The target was a YggU family protein from the Parcubacteria group, possibly a single domain of it: MYIKVEVLAGAKEESVEKTGCDSFVISVREKAEQNSANRRILELIRTEFGGRGVVVKIISGHHSPRKILSVEKPPPRRPAEEARKNPPEKRDLK

Its site centred on strand residues S15 to G20, with C21, F24 and helix residues E48 and F49.

The starting binder was a nanobody, numbered sequentially along its chain: QVQLVESGGGLVQAGGSLRLSCAASGRTDSIAAMGWFRQAPGKEREFVAAIRLISGRTYYADSVKGRFTISRDNAKNTVYLQMNSLKPEDTAVYYCAARSNMTGSYSNEEYYDYWGQGTQVTVSS

Predicted complex (target, then binder):
């Protein structure tokens, strides 16, 4: 699937905000035009789409504040597994 | 532009169960997560539970873990709070809330953009 992101580089705080069904605004502390900024954007999006096995790539806009990313989720491995087995959200109340 | 409507509140005896529903309507495309807060008389509003709508990841206050379950039906733009093993201490007005921010603490009400009017839950001893 494809998503649209607008990047606010050099921000004081990181954030991800959903602005539409496939659109987001992302703030990162890294400066614009740095490999670290793009890497952090990919990490933030991967986390928001479920983390494990999620693959995120920049399709266009590598050097632009307006980017298109591809997001591929892994197929559901255990969609109905009981909560006893390693629940996904051990850190979820922070 | 987003309306949240809670339902399912009422009076129940201790040890009983209730299921709350919250339906979102209007411009829901920007909603990233929904949750529940509650306020007892004379107390500050406190976090109960939240769910991320994309991933389904859930968050619970310690006081309700193991008793309450939040779930979602994205096709209906609705979240549910299943409340089991209810105690008199659970008596409160329960508020549904929705947010577009995906990174701020889910227990911090300041990150929630839209709020319902609340539904009363009363647990008698």
């Amino acid at each position: 699937m494809y998503i649209k992101v607008e990047v606010l580089a050099g921000a004081k705080e990181e954030s991800v905000e959903k602005t539409g069904c496939d659109s987001f605004v992302i703030s990162v502390r890294e400066k614009a035009e740095q490999n670290s900024a793009n890497r952090r954007i990919l990490e933030l999006i991967r986390t928001e789409f479920g983390g494990r096995g999620v693959v995120v790539k920049i399709i266009s806009g590598h050097h632009s504040p307006r980017k298109i990313l591809s997001v591929e989720k892994p197929p559901p491995r255990r969609p109905a597994e009981e909560a006893r087995k390693n629940p996904p959200e051990k850190r979820d109340l922070k | 532009q987003v309306q949240l409507v809670e339902s399912g509140g009422g009076l129940v005896q201790a040890g009983g169960s209730l299921r709350l529903s919250c339906a979102a309507s209007g411009r829901t495309d920007s909603i990233a997560a929904m949750g529940w807060f509650r306020q007892a008389p004379g107390k500050e509003r406190e976090f109960v539970a939240a769910i991320r709508l994309i991933s389904g990841r859930t968050y619970y206050a310690d006081s309700v873990k193991g008793r309450f379950t939040i779930s979602r039906d994205n096709a209906k733009n609705t979240v549910y709070l299943q409340m089991n093993s209810l105690k008199p201490e659970d008596t409160a007005v329960y508020y549904c809330a929705a947010r577009s921010n995906m990174t701020g603490s889910y227990s911090n009400e300041e990150y929630y953009d839209y709020w319902g009017q609340g539904t009363q839950v009363t647990v008698s001893s």

All structures and binding outcomes were computed from modelled interfaces, not measured.

The first variant, S30E, replaced a CDR1 serine resting against target T19. In the modelled complex, it was an affinity-reducing change and was dropped. The glutamate still met T19, but the pose shifted, suggesting that a charge sat poorly there.

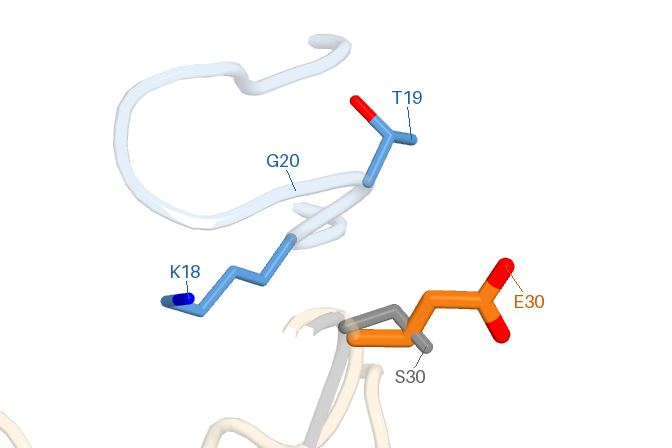
S30E beside target K18, T19 and G20, with the old side chain gray, the new one orange and target residues blue. Only one of the repeated predictions is pictured each time, with dashes for its possible hydrogen bonds; a bond that most other predictions lack is treated as absent in the text.

D29S+Y59D changed a CDR1 aspartate, which touched target G20 and C21 and made a backbone hydrogen bond to K18, and a CDR2 tyrosine without steady contact. All told, it was predicted to bind more strongly and became the current lead. Serine kept the aspartate's contacts, while the pose shifted and binder R52 lost its salt bridge to target E48. The contacts did not explain the gain.

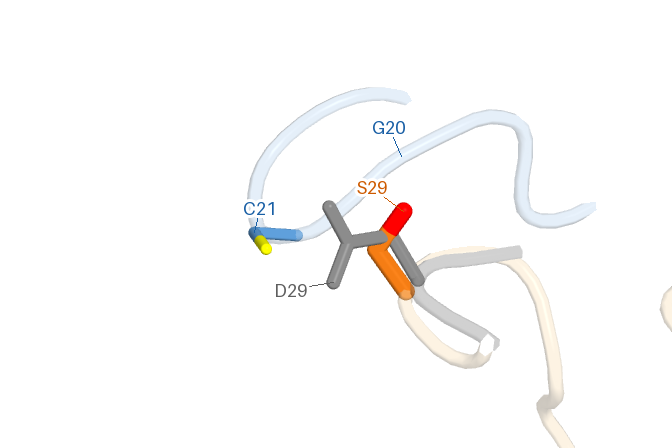
D29S beside target G20 and C21.

R52K+N101S altered that disengaged CDR2 arginine and a CDR3 asparagine grazing target V16 and E17. The current lead was roughly matched in predicted binding and stayed. Serine remained peripheral and lysine bridged to target E48, so restoring the bridge apparently did not suffice for a gain.

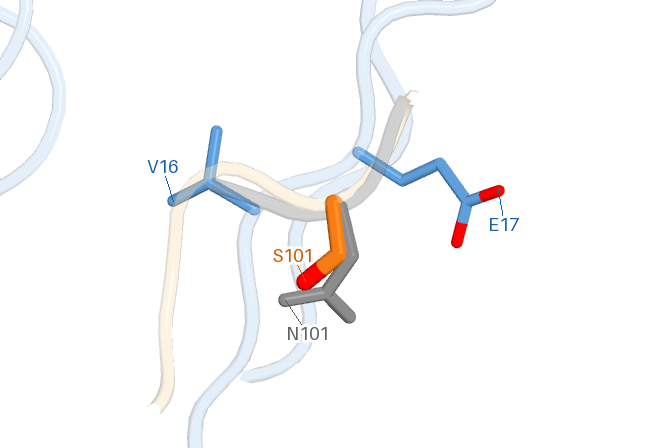
N101S beside target V16 and E17.

S30I returned to the serine against target T19. Carrying it, the binder was improved in predicted binding and became the current lead. Isoleucine touched the same residue, and its aliphatic side chain probably suited the threonine's methyl group better.

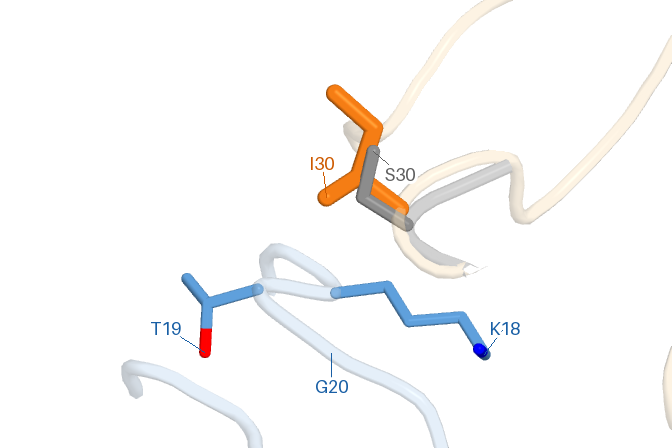
S30I beside target K18, T19 and G20.

T103S trimmed a CDR3 threonine that lay against target S15 and V16 and hydrogen-bonded to the V16 backbone. In the modelled complex, the change was about affinity-neutral and was not kept. Serine lost the V16 packing but retained S15 and the bond, suggesting that the hydroxyl mattered more than the methyl. Binder I54 also gained a backbone hydrogen bond to target K73.

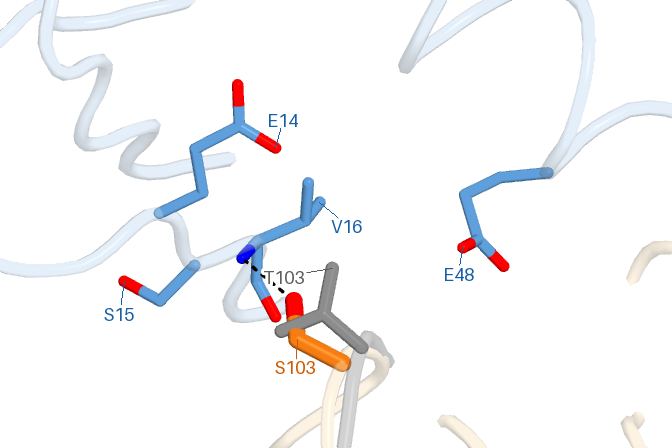
T103S beside target S15 and V16.

I30M exchanged the isoleucine on target T19. All told, the variant was predicted to bind much the same, and isoleucine stayed. Methionine seemed to supply a similar nonpolar contact, while binder D113 drew near the like-charged target E17.

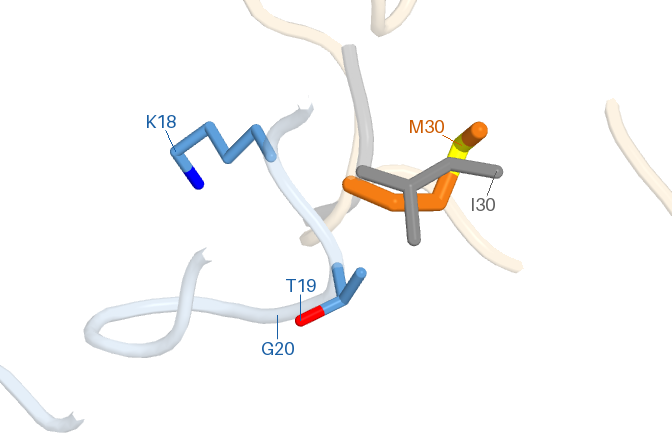
I30M beside target K18, T19 and G20.

S29K+I30F+I31V+S100G changed CDR1 residues along target K18 to C21, plus a CDR3 serine hydrogen-bonded to target E17. The current lead remained by far the better predicted binder. Phenylalanine additionally reached target G20, the pose shifted, and binder D113 approached E17. Glycine kept the backbone pairing with target K18 but lost the E17 contacts, a plausible cost that was not isolated.

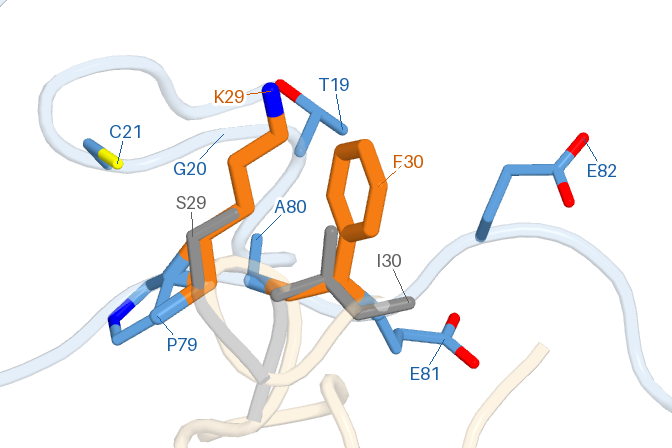
S29K and I30F near target T19, G20 and C21, with the old binder laid onto the new pose.

I31D+S55F replaced an isoleucine brushing target K18 and a CDR2 serine skimming target E48, F49 and G50. Carrying both, the binder was severely impaired in predicted binding. No reliable pose emerged, so no contacts could explain the loss.

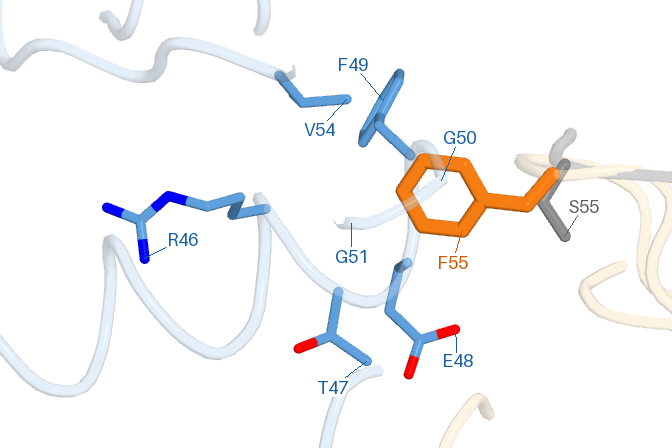
S55F near target E48, F49 and G50, with the variant laid onto the earlier design's pose.

M102Y+T103H altered the CDR3 methionine nestled against target V16, F24 and E48, and the threonine bonded to the V16 backbone. In the modelled complex, this was a strongly affinity-reducing change. Tyrosine kept the methionine's contacts, but histidine held only target S15, and binder S100 stopped packing against target E17. The lost V16 bond may have contributed, as may the added bulk.

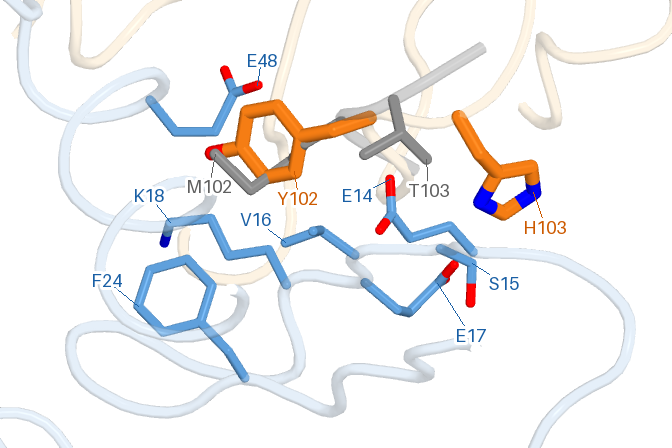
M102Y and T103H beside target S15, V16, F24 and E48.

I30D+I31Y replaced the isoleucines resting on target T19 and grazing K18. All told, the variant was predicted to bind far more weakly. Both positions kept their partners, which pointed to chemistry: an acid beside T19 echoed S30E, although the tyrosine could also have hurt.

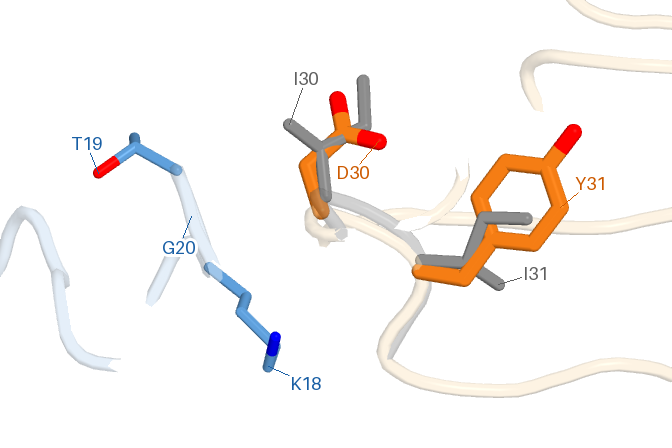
I30D and I31Y beside target K18, T19 and G20.

M102E changed only the methionine against target V16, F24 and E48. The current lead stayed far ahead in predicted binding. The variant could not be placed with confidence. A carboxylate was probably ill suited to nonpolar V16 and F24, and repelled by E48.

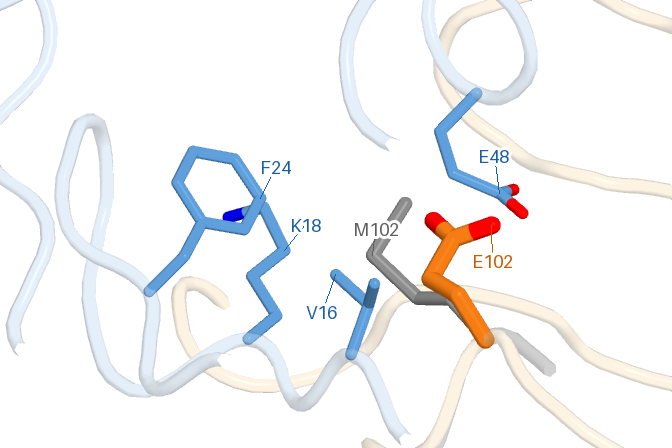
M102E near target V16, F24 and E48, with the variant laid onto the earlier design's pose.

I30W+I54W enlarged the isoleucine on target T19 and the CDR2 isoleucine against target K18, F24 and F49. With both, the binder was greatly impaired in predicted binding. Binder W30 added a hydrogen bond to the T19 backbone, but W54 exchanged K18 and F24 for target M1 while keeping F49. The pose shifted and binder D113 neared target E17. Tryptophan was possibly too large for position 54.

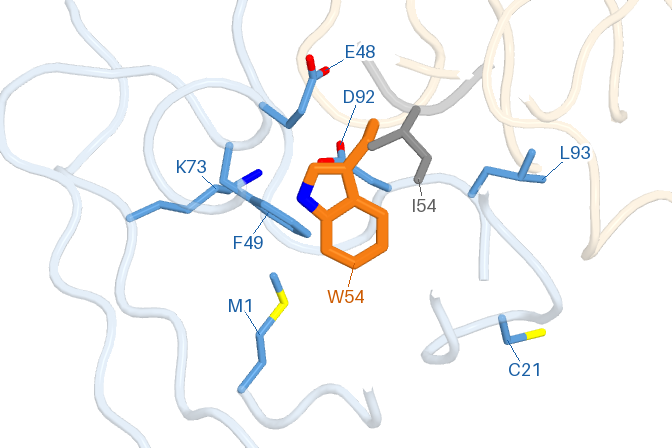
I54W near target M1, F49 and K73.

S100T+T103V changed the CDR3 residues hydrogen-bonded to target E17 and the V16 backbone. In the modelled complex, the pair reduced affinity. Threonine kept the E17 bond but lost the packing there, while valine, lacking a hydroxyl, kept its packing but lost the V16 bond. Either loss could have been responsible.

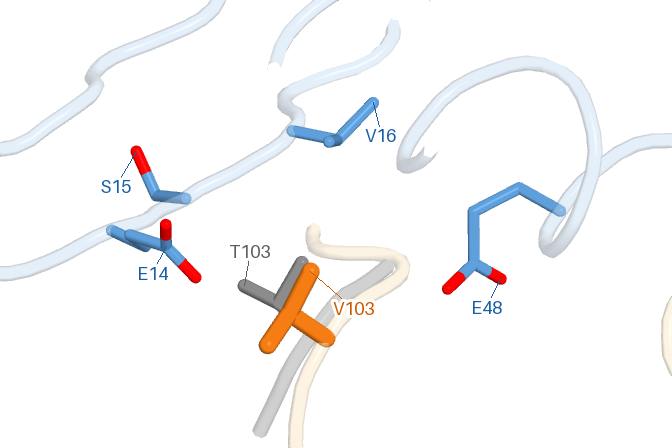
T103V beside target S15 and V16.

R27D+A32P+S100R+N101F replaced an arginine grazing target T19, an alanine against K18, the serine bonded to E17 and the asparagine skimming S15 to E17. All told, predicted binding was far weaker. Binder R100 formed a salt bridge with target E17 and F101 lay against S15 and E17, while binder P32 kept its contact and D27 had no steady one. These contacts did not explain the loss, though proline may have strained CDR1.

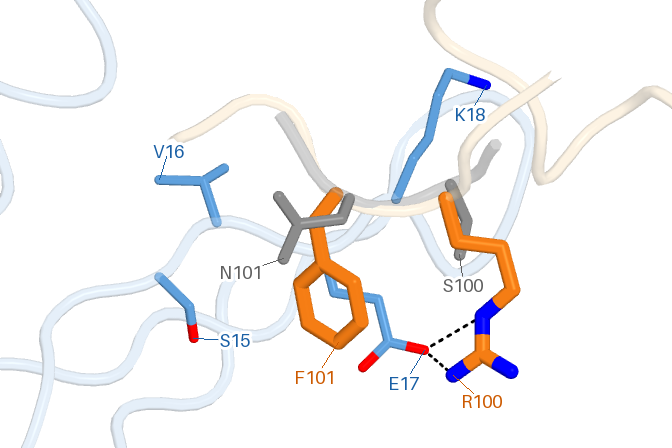
S100R and N101F beside target S15, V16, E17 and K18.

I30V+A32P+S100T+Y106K altered residues touching target T19, K18, E17 and, faintly, E48, respectively. The current lead remained much the better predicted binder. No dependable pose was found. The proline and threonine had each appeared in an earlier losing variant, but neither was tested alone.

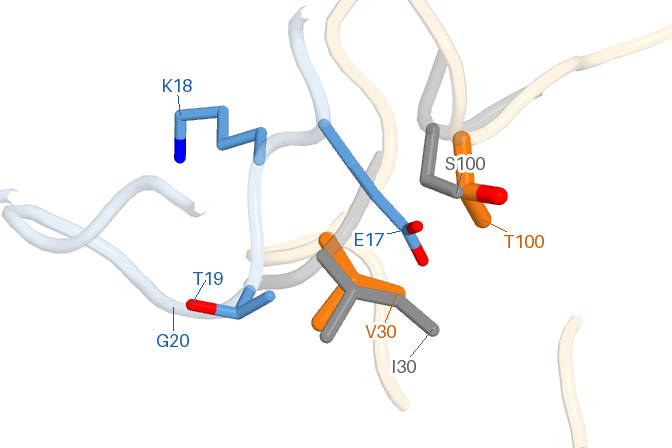
S100T and I30V near target E17, K18 and T19, with the variant laid onto the earlier design's pose.

A33G+D59Y+N101L+E110N changed the asparagine skimming target S15 to E17 and, in each CDR, a residue without steady contact. Carrying these, the binder was improved in predicted binding and became the current lead, with its original Y59 restored. Leucine still touched only lightly and the others stayed off the target, but binder R52 regained its salt bridge to target E48. The benefit may have come indirectly through loop shape, and no single mutation could be credited.

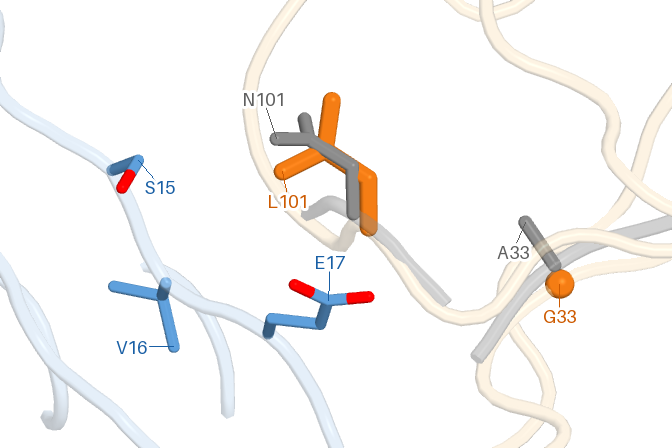
N101L and A33G with target S15, V16 and E17.

S55G removed the side chain brushing target E48, F49 and G50. In the modelled complex, it was roughly affinity-neutral and was not adopted. Glycine made no steady contact, while binder R52 bonded to the E48 backbone and binder T103 reached E48. The serine side chain seemed dispensable.

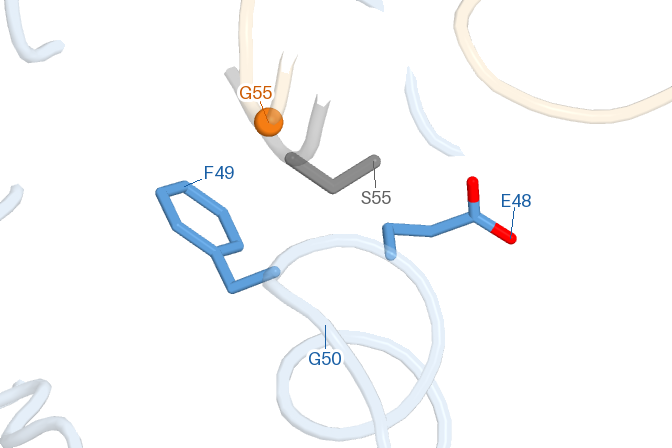
S55G beside target E48, F49 and G50.

S29F+I30S+S100G+T103S changed the CDR1 residues along target K18 to C21 and the CDR3 hydroxyl residues bonded to target E17 and V16. All told, it was predicted to bind far more weakly than the current lead. No trustworthy pose resulted. Undoing S30I and removing the hydroxyl at position 100 were plausible contributors.

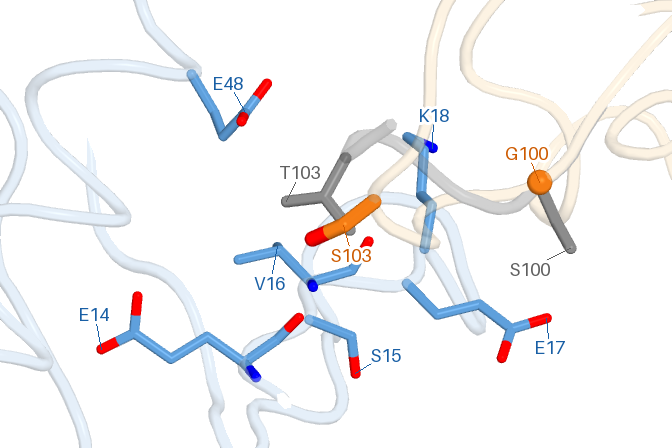
T103S and S100G near target S15 to K18, with the variant laid onto the earlier design's pose.

The best design overall carried D29S+S30I+A33G+N101L+E110N. It had a confidently modelled interface and was predicted to bind far better than the start.

Its sequence was: QVQLVESGGGLVQAGGSLRLSCAASGRTSIIAGMGWFRQAPGKEREFVAAIRLISGRTYYADSVKGRFTISRDNAKNTVYLQMNSLKPEDTAVYYCAARSLMTGSYSNENYYDYWGQGTQVTVSS

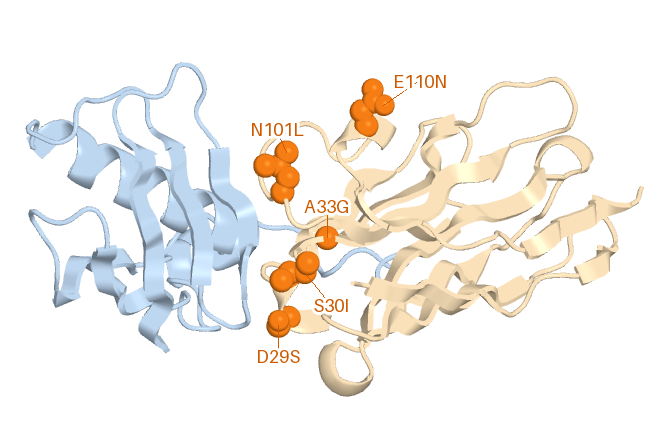
The final complex, with the target pale blue, the binder pale orange and side chains that differ from the start as orange spheres.

The predictions favored a binder that followed the target's strand, with binder positions 100 and 102 pairing backbone to backbone with target K18 and V16. Small hydroxyl side chains suited the flanks: serine at 100 for target E17, and threonine or serine at 103 for the V16 backbone. Binder M102 and I54 supplied moderately sized nonpolar groups around target F24, and isoleucine or methionine at 30 suited target T19. The best design also had small residues at 29 and 32 against the strand and R52 paired with target E48, although that bridge did not consistently track improvement.

The predictions disfavored acids at binder positions 30 and 102. Less certainly, because these came only in combinations, they also disfavored aromatic bulk at 54, 55 or 102, proline at 32, replacing I31, and losing the hydroxyl at 100 or 103.